# An antibody Fv against peptide methionine sulfoxide reductase

The target was peptide methionine sulfoxide reductase from Paracoccaceae.

Target sequence: MTDLFRAALDAIPESYSEGIFEGRRYRIEKAVLAEDRSVKLVARELGGRDYVSLNHYRLARGDQLRPCEMLEAKVRAFVIGVKPIEV

Starting Fv, numbered sequentially along each chain: VH: EVQLVQSGAEVKKPGASVKVSCKASGYTFTDYVSHWVRQAPGQGLEWIGGINLKYGLIKYRQKFQGRVTMTADTSTSTVYMELSSLRSEDTAVYYCARRFPGPDDEKTSFALGVWGQGTLVTVSS VL: DVQVTQSPSSLSASVGDRVTITCRSSQSLLGYRLVQFLSWYLHKPGKAPQLLIYEASKRASGVPDRFSGSGSGTDFTLTISSLQPEDFATYYCMQSLVTPFTFGQGTKVEIK

The two are predicted to dock like this:
Amino acid sequence: MTDLFRAALDAIPESYSEGIFEGRRYRIEKAVLAEDRSVKLVARELGGRDYVSLNHYRLARGDQLRPCEMLEAKVRAFVIGVKPIEV
Amino acid sequence: EVQLVQSGAEVKKPGASVKVSCKASGYTFTDYVSHWVRQAPGQGLEWIGGINLKYGLIKYRQKFQGRVTMTADTSTSTVYMELSSLRSEDTAVYYCARRFPGPDDEKTSFALGVWGQGTLVTVSS
Amino acid sequence: DVQVTQSPSSLSASVGDRVTITCRSSQSLLGYRLVQFLSWYLHKPGKAPQLLIYEASKRASGVPDRFSGSGSGTDFTLTISSLQPEDFATYYCMQSLVTPFTFGQGTKVEIK
């Protein structure tokens, strides 16, 4: 069974990208660190105040999601539900 | 009928600029991303860039960064590509294309579904 | 940049033959909503390219059912089950997961 969160996180482009979530536009910055063992993602609503921040650690024991001062449900909903703005 | 109609062939000298137009009809122009792709003689297809008017997003292939400008005129449903500092290796057929599927389809493949007829740009001394 | 590589670069075939073209990506093309961001195009000299297959396996509108696509991740295949005279052309795969969008080098299908 594919881990939907991890697959969705991996599908977000590294560095800068933009997406739509619940009708709102976000600037997304994703950094892959420690030879792909750690992912940091920060997203900021353009023209609004919403903010998403997380670290995702890929450990031998399994993946660990660490939201930054927000509910895990919020972070999961964003990563799974954000639609990329693409050319 | 969905259609993309491009401006006519151009002959340019090295160092000049060219601006190719692509007029769209049969769809809501601002709802679809427009792309430019070229093919030099004897070569494959090469993506140049795309413009997403709905979200104000423009992307160029890095090798064209600084020489290419994509613009649009929503009142005439026309997208433009201007390429400056032309070189002989810029000789190619230039195509505009519309992204498929559209934003209302919720499909996500971002393929190039509708194409203009092509514009030959020849750069020679 | 994501590279996509086609094989073969050219082939000769007869009307009625089954033709298979492969496309390999330097990274997985699995993306948003678990969709494969790989498409196939037919291109004849003097004509615009034509979309054949999108999302790796879905035929575009008006494309005959002799064209089929398969594959996932990094390995993709276009199949023409019974080659017709109008199918002699150059075929391209394209990845659209990451900008810049990149095409394979093309596969020229020629009459034997």
């Amino acid at each position: 069974m594919t881990d939907l969160f991890r697959a969705a996180l991996d599908a977000i482009p590294e560095s800068y990208s933009e997406g739509i979530f619940e009708g709102r536009r976000y600037r997304i910055e994703k950094a892959v660190l420690a030879e792909d063992r750690s992912v940091k993602l920060v997203a900021r609503e353009l023209g609004g105040r919403d903010y998403v921040s997380l670290n995702h650690y890929r450990l031998a024991r399994g993946d660990q999601l660490r939201p930054c001062e927000m509910l895990e449900a919020k972070v999961r909903a964003f990563v799974i539900g954000v639609k990329p703005i693409e050319v | 009928e969905v259609q993309l109609v491009q401006s006519g062939a151009e002959v340019k000298k090295p160092g000049a600029s060219v601006k190719v137009s692509c007029k769209a009809s049969g769809y809501t122009f601002t709802d679809y991303v427009s792309h430019w792709v070229r093919q030099a003689p004897g070569q494959g297809l090469e993506w140049i860039g795309g413009i997403n008017l709905k979200y104000g997003l423009i992307k160029y292939r890095q090798k064209f960064q600084g020489r290419v400008t994509m613009t649009a005129d929503t009142s005439t449903s026309t997208v433009y590509m201007e390429l400056s500092s032309l070189r002989s290796e810029d000789t190619a057929v230039y195509y505009c294309a519309r992204r498929f599927p559209g934003p209302d389809d919720e499909k996500t493949s971002f393929a190039l579904g509708v194409w203009g007829q092509g514009t030959l740009v020849t750069v020679s001394s | 940049d994501v590279q996509v590589t086609q094989s073969p670069s050219s082939l000769s075939a007869s009307v009625g033959d089954r033709v298979t073209i492969t496309c390999r990506s330097s990274q997985s093309l699995l993306g948003y909503r678990l969709v494969q961001f790989l498409s196939w195009y037919l291109h004849k000299p003097g004509k615009a390219p034509q979309l054949l297959i999108y999302e790796a396996s879905k035929r575009a509108s008006g494309v005959p059912d002799r064209f089929s696509g398969s594959g996932s991740g990094t390995d993709f295949t276009l199949t023409i089950s019974s080659l017709q005279p109008e199918d002699f052309a150059t075929y391209y795969c394209m990845q659209s997961l990451v900008t810049p969008f990149t095409f394979g080098q093309g596969t020229k299908v020629e009459i034997k």

None of these binders was made or tested; structures and outcomes alike were computed.

## Light-chain loops and the target's tail

The first trial made the light-chain substitution F101R in CDR-L3. The binder was predicted to be far tighter than the starting Fv and became the working design. F101 had rested against target V87, the last residue of the sequence, whereas R101 only grazed target E86 and V87. Elsewhere, heavy-chain K59 formed a salt bridge with target E18, light-chain L34 reached target A7, and heavy-chain L57 left target V87 to replace heavy-chain Y55 against target R25. A positive side chain plausibly suited the acidic tail, although such faint contact hardly explained so large a gain.

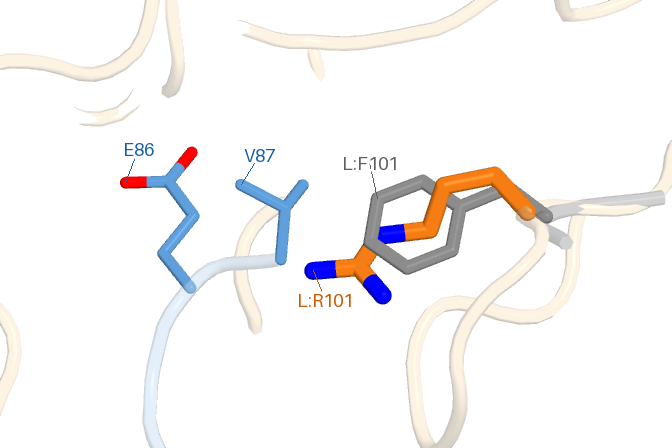
Light-chain F101R is shown beside target E86 and V87, with the old side chain overlaid in gray, the new one in orange and the target in blue. In every panel, a dashed line is a polar contact in that particular model; the discussion ignores those that don't recur across predictions.

The second trial made light-chain V35I in CDR-L1. By prediction, this left the binder holding the target less tightly, and it was dropped. Neither side chain kept a steady contact with the target. The extra methyl group may have acted indirectly, since heavy-chain K59 lost its salt bridge and heavy-chain E106 no longer lay against target K83.

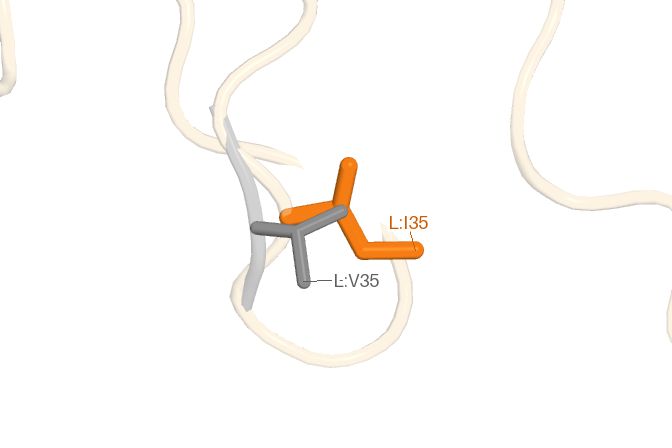
Light-chain V35I is shown with no target residue close enough to draw.

Under light-chain F37Y, the third trial, predicted affinity moved downward, and the working design stood. The added hydroxyl brought this CDR-L1 residue, previously without steady contact, just within reach of target P84. However, the salt bridges from heavy-chain K59 and E106 to target E18 and K83, respectively, disappeared, which may have outweighed that marginal contact.

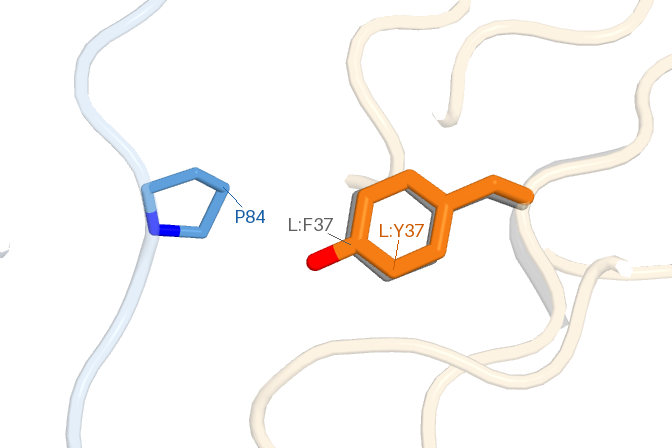
Light-chain F37Y is shown beside target P84.

## Both chains around target P84 to V87

The fourth trial combined heavy-chain N52G, L57F and F110Y with light-chain R101A. The set was predicted to weaken binding greatly and was discarded. Heavy-chain N52 had hydrogen-bonded to the backbone of target E86, while heavy-chain L57 had met target R25 and heavy-chain F110 had covered target P84, I85 and E86. The variant could not be placed reliably, so its contacts were unknown. Removing the amide and the positive charge near the tail was a plausible cause, but no substitution was isolated.

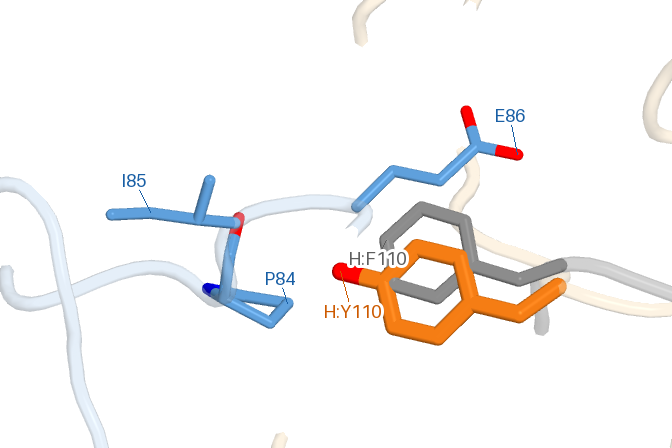
Heavy-chain F110Y is overlaid on the earlier pose beside target P84, I85 and E86.

The fifth trial joined heavy-chain D105E to light-chain V35I, T99N and R101F. What these did was sharply reduce predicted binding, and none was kept. Light-chain T99 and R101 had lightly touched the target's tail, while the other two positions had no steady partner. No trustworthy complex emerged. The loss was consistent with undoing the first trial and repeating the second, though each substitution's share remained unknown.

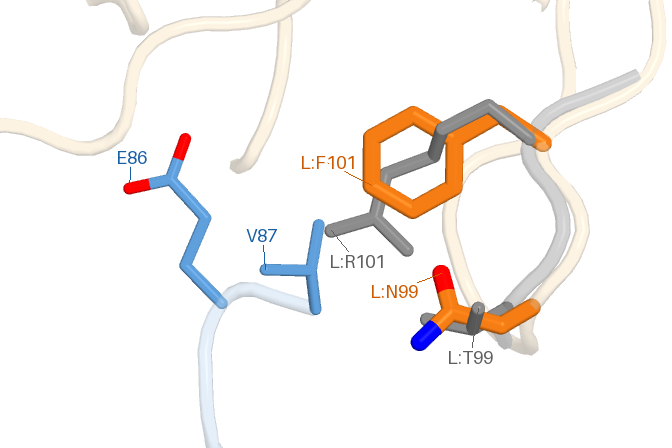
Light-chain T99N and R101F are overlaid on the earlier pose beside target E86 and V87.

## CDR-L1 and the surface around target V82

The sixth trial combined heavy-chain K54E and G113A with light-chain Y32F and F37Y. The predicted outcome was a gain in binding, and all four entered the working design. Light-chain Y32 had lain against target K83 and P84; F32 kept these and added target I12, P13, I28 and V82. Shedding the hydroxyl plausibly let the ring settle into this nonpolar patch. Light-chain Y37 now rested on target P84, and light-chain R33 ran along target G81, V82 and K83.

Neither heavy-chain position contacted the target steadily before or after, and heavy-chain L57, K59 and E106 lost contacts with target R25, E18 and K83, respectively. Light-chain F32 offered the most visible explanation but was not tested alone. Light-chain F37Y, unfavorable by itself, was either offset or better suited to its new surroundings.

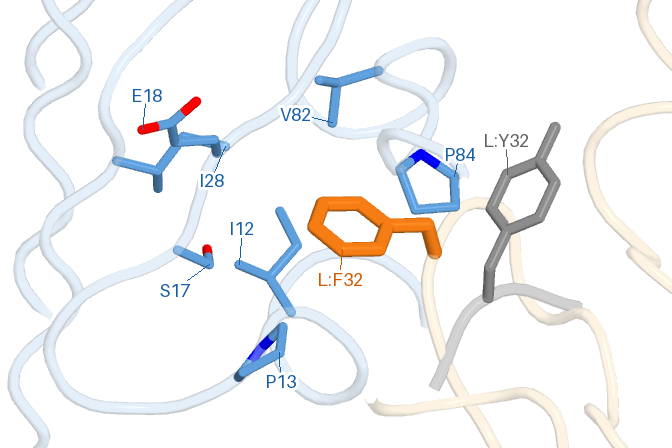
Light-chain Y32F is shown among target residues including I12, P13, I28, V82 and P84.

The seventh trial made heavy-chain V33K and G50F with light-chain L30V and F32V. The binder was predicted to be far looser than the working design, which stayed in place. Heavy-chain V33 had pressed against target E86 and V87, heavy-chain G50 had grazed target V87, and light-chain L30 had brushed target A11. With no dependable model of the variant, the reasons were conjectural: valine may have been too small for the patch that light-chain F32 had covered, or the larger heavy-chain residues may have crowded the tail.

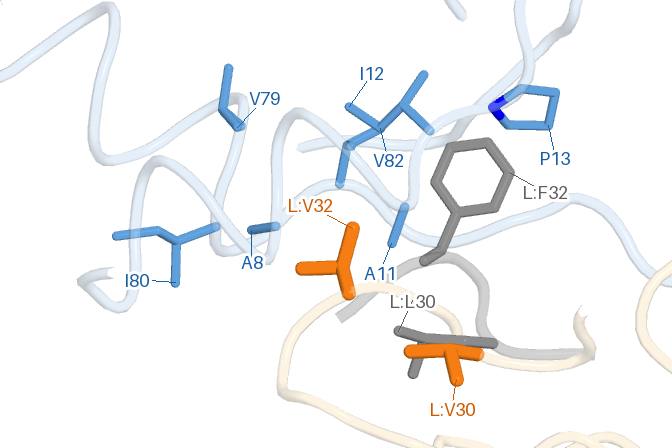
Light-chain F32V and L30V are overlaid on the earlier pose near target A11, I12, P13 and V82.

The eighth trial made light-chain R33M alone. In the prediction, it left the binder holding the target much less tightly, so arginine stayed. R33 had lain along target G81, V82 and K83, whereas the methionine variant had no well-defined position on the target. Methionine preserved a long, flexible side chain, which suggested that the charge or shape of the guanidinium group mattered, even though no salt bridge had been seen there.

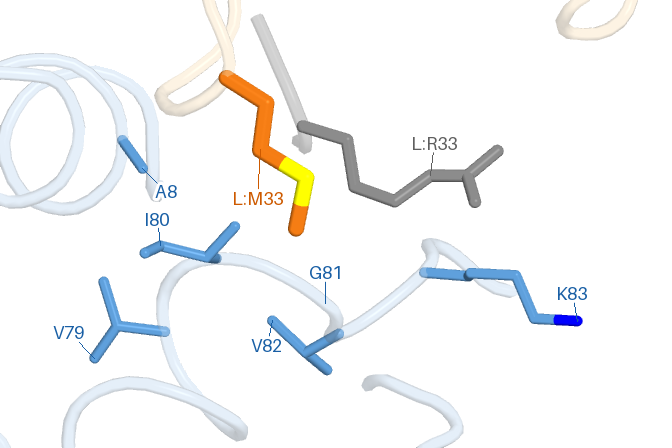
Light-chain R33M is overlaid on the earlier pose near target G81, V82 and K83.

The ninth trial combined heavy-chain N52M with light-chain G31F, R33D and T99F. Under these substitutions, predicted affinity fell steeply, and the set was rejected. They removed the heavy-chain amide that bonded to target E86, reversed the charge beside target G81 to K83, and put rings where small residues had skimmed target A11 and V87. Any of these could have contributed, and the modelled complex was too uncertain to distinguish them.

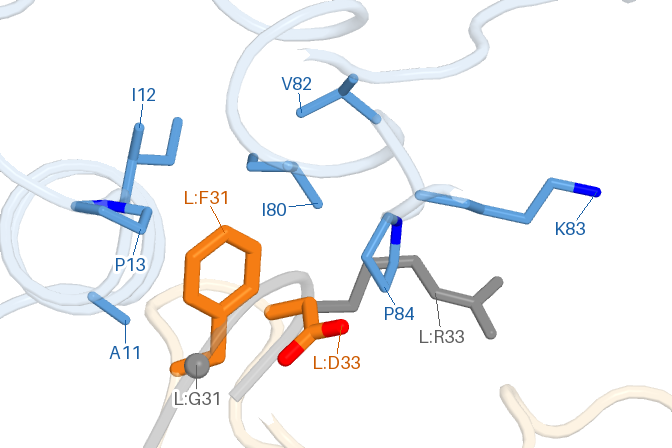
Light-chain R33D and G31F are overlaid on the earlier pose near target A11, V82 and K83.

## The periphery and CDR-H2

In the tenth trial, heavy-chain F100D in CDR-H3 was predicted to strengthen binding, and it joined the working design. Neither residue contacted the target steadily, but other contacts shifted. Heavy-chain H35 and N52 closed against target V87, and heavy-chain L57 against target I85. Meanwhile, target E86 lost its contact with heavy-chain V33, its hydrogen bond with heavy-chain H35 and its salt bridge with heavy-chain R99. The aspartate may have reseated the tail indirectly, though this mixed exchange did not clearly explain the gain.

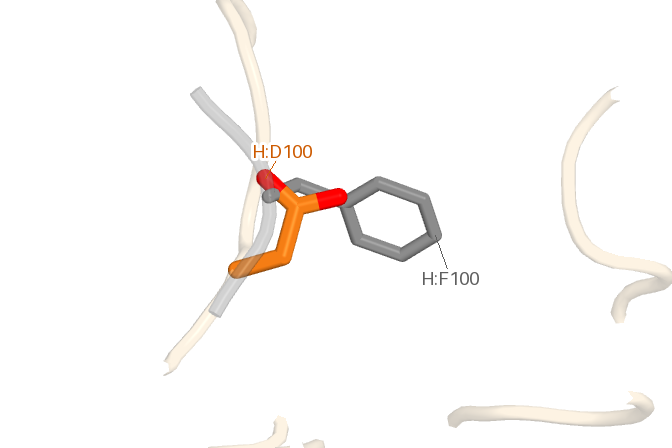
Heavy-chain F100D is shown with no target residue near enough to draw.

The eleventh trial made light-chain K58N in CDR-L2. What it did, essentially, was leave predicted binding as it was, and it was not adopted. Neither lysine nor asparagine had a steady target partner, so this charge appeared dispensable.

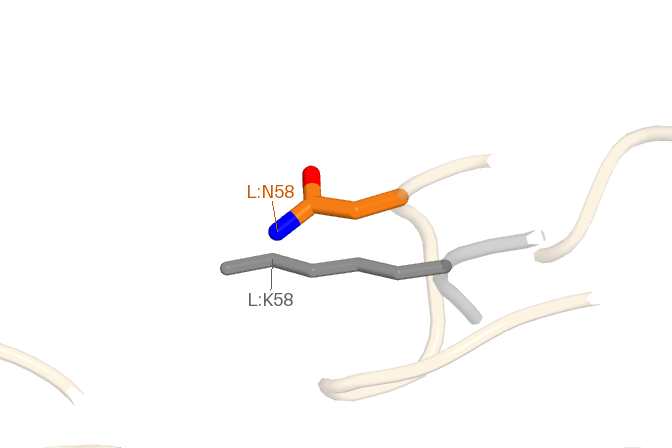
Light-chain K58N is shown with no target residue in drawing range.

The twelfth trial made heavy-chain V33Y, G50W, N52H and Y55W. The computed outcome was a large loss of binding, and the working design was retained. The first three positions had all bordered target V87, with heavy-chain N52 also bonding to the backbone of target E86. Heavy-chain Y55 had covered target I20, R25 and I85. Every replacement was larger, so crowding of the tail was a reasonable inference, but there was no reliable structure to confirm it.

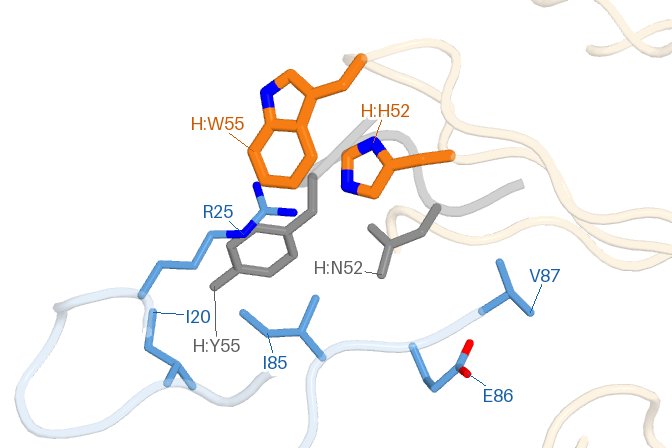
Heavy-chain Y55W and N52H are overlaid on the earlier pose beside target I20, R25, I85, E86 and V87.

With heavy-chain I51W, the thirteenth trial, the binder was predicted to be on par with the working design, and isoleucine stayed. Both side chains merely brushed target V87, while heavy-chain L57 shifted from target I85 to V87. This CDR-H2 position probably tolerated bulk because its side chain pointed away from the tail.

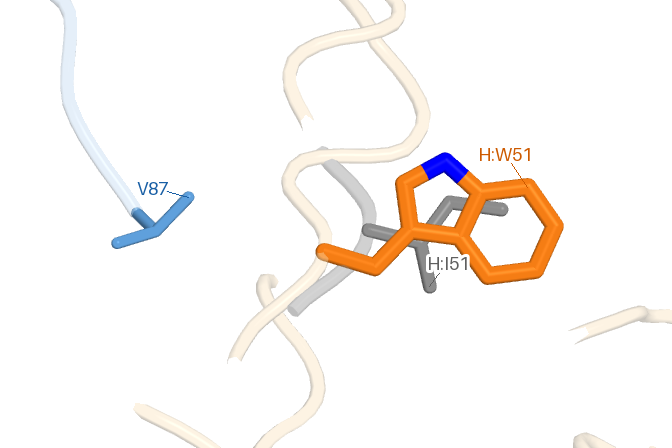
Heavy-chain I51W is shown beside target V87.

## CDR-H3 and CDR-L1 around target K83

The fourteenth trial combined heavy-chain D105E and E106K with light-chain F32Y and K58N. These were expected to leave the binder holding the target far less tightly, and were not carried forward. Of these positions, only light-chain 32 touched the target steadily before or after. As tyrosine it left target I12, P13 and I28 and lay along target G81 to P84, as though the hydroxyl resisted burial. Light-chain R33 and L34 also lost target K83 and A7, respectively. The charge reversal in heavy-chain E106K could have contributed too.

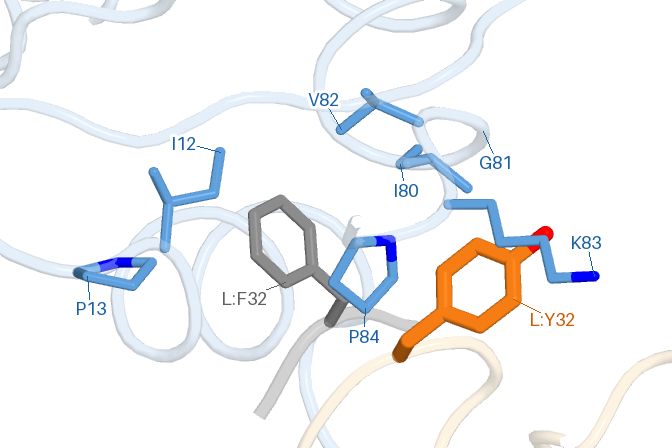
Light-chain F32Y is shown near target I12, P13 and I80 to P84.

The fifteenth trial joined heavy-chain D105E to light-chain F32Y, Y37F and T99V. Under this set, predicted affinity dropped markedly, and the working design stood. Light-chain Y32 again withdrew from target I12, P13 and I28, and this time from P84. Light-chain F37 lost the tyrosine's faint contact with target P84, and heavy-chain F110 came away from target P84 and E86. Heavy-chain E105 gained a salt bridge with target K83 and light-chain V99 settled against target E86, but these additions apparently could not repay the lost packing.

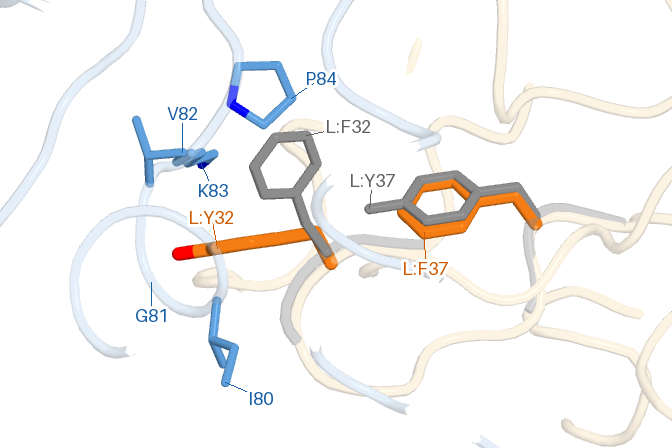
Light-chain F32Y and Y37F are shown beside target I80 to P84.

## The interface as a whole

The best design came from the tenth trial and was predicted, with a confidently modelled interface, to bind far better than the starting Fv. It carried heavy-chain K54E, F100D and G113A with light-chain Y32F, F37Y and F101R.

Final sequence: VH: EVQLVQSGAEVKKPGASVKVSCKASGYTFTDYVSHWVRQAPGQGLEWIGGINLEYGLIKYRQKFQGRVTMTADTSTSTVYMELSSLRSEDTAVYYCARRDPGPDDEKTSFALAVWGQGTLVTVSS VL: DVQVTQSPSSLSASVGDRVTITCRSSQSLLGFRLVQYLSWYLHKPGKAPQLLIYEASKRASGVPDRFSGSGSGTDFTLTISSLQPEDFATYYCMQSLVTPRTFGQGTKVEIK

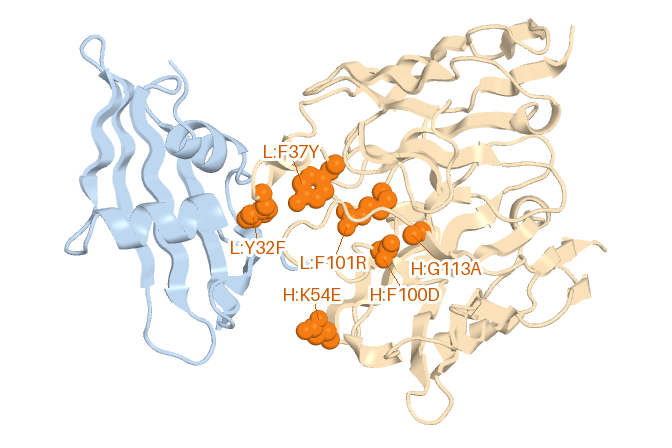
The final complex is shown with the target in pale blue, the binder in pale orange and the side chains that differ from the start as orange spheres.

The predictions favored a binder that held two regions of the target. At the tail, heavy-chain N52 and R99 and light-chain R101 supplied hydrogen bonds to the backbone of target E86 and V87, and heavy-chain K59 paired with the E86 charge. Heavy-chain V33, H35, Y55, L57 and F110 provided aliphatic and aromatic packing around them. At the nonpolar patch of target I12, P13, I28, V82 and P84, the favored designs placed phenylalanine at light-chain 32, followed by arginine at 33 and a leucine at 34 that met the helix at target A7 and A8. Outside direct contact, aspartate was preferred to phenylalanine at heavy-chain 100, and valine to isoleucine at light-chain 35.

The predictions disfavored replacing light-chain R33 or R101. On the weaker evidence of combined substitutions, they also argued against tyrosine or valine at light-chain 32, loss of the heavy-chain N52 amide, and bulky residues at heavy-chain 33 and 50.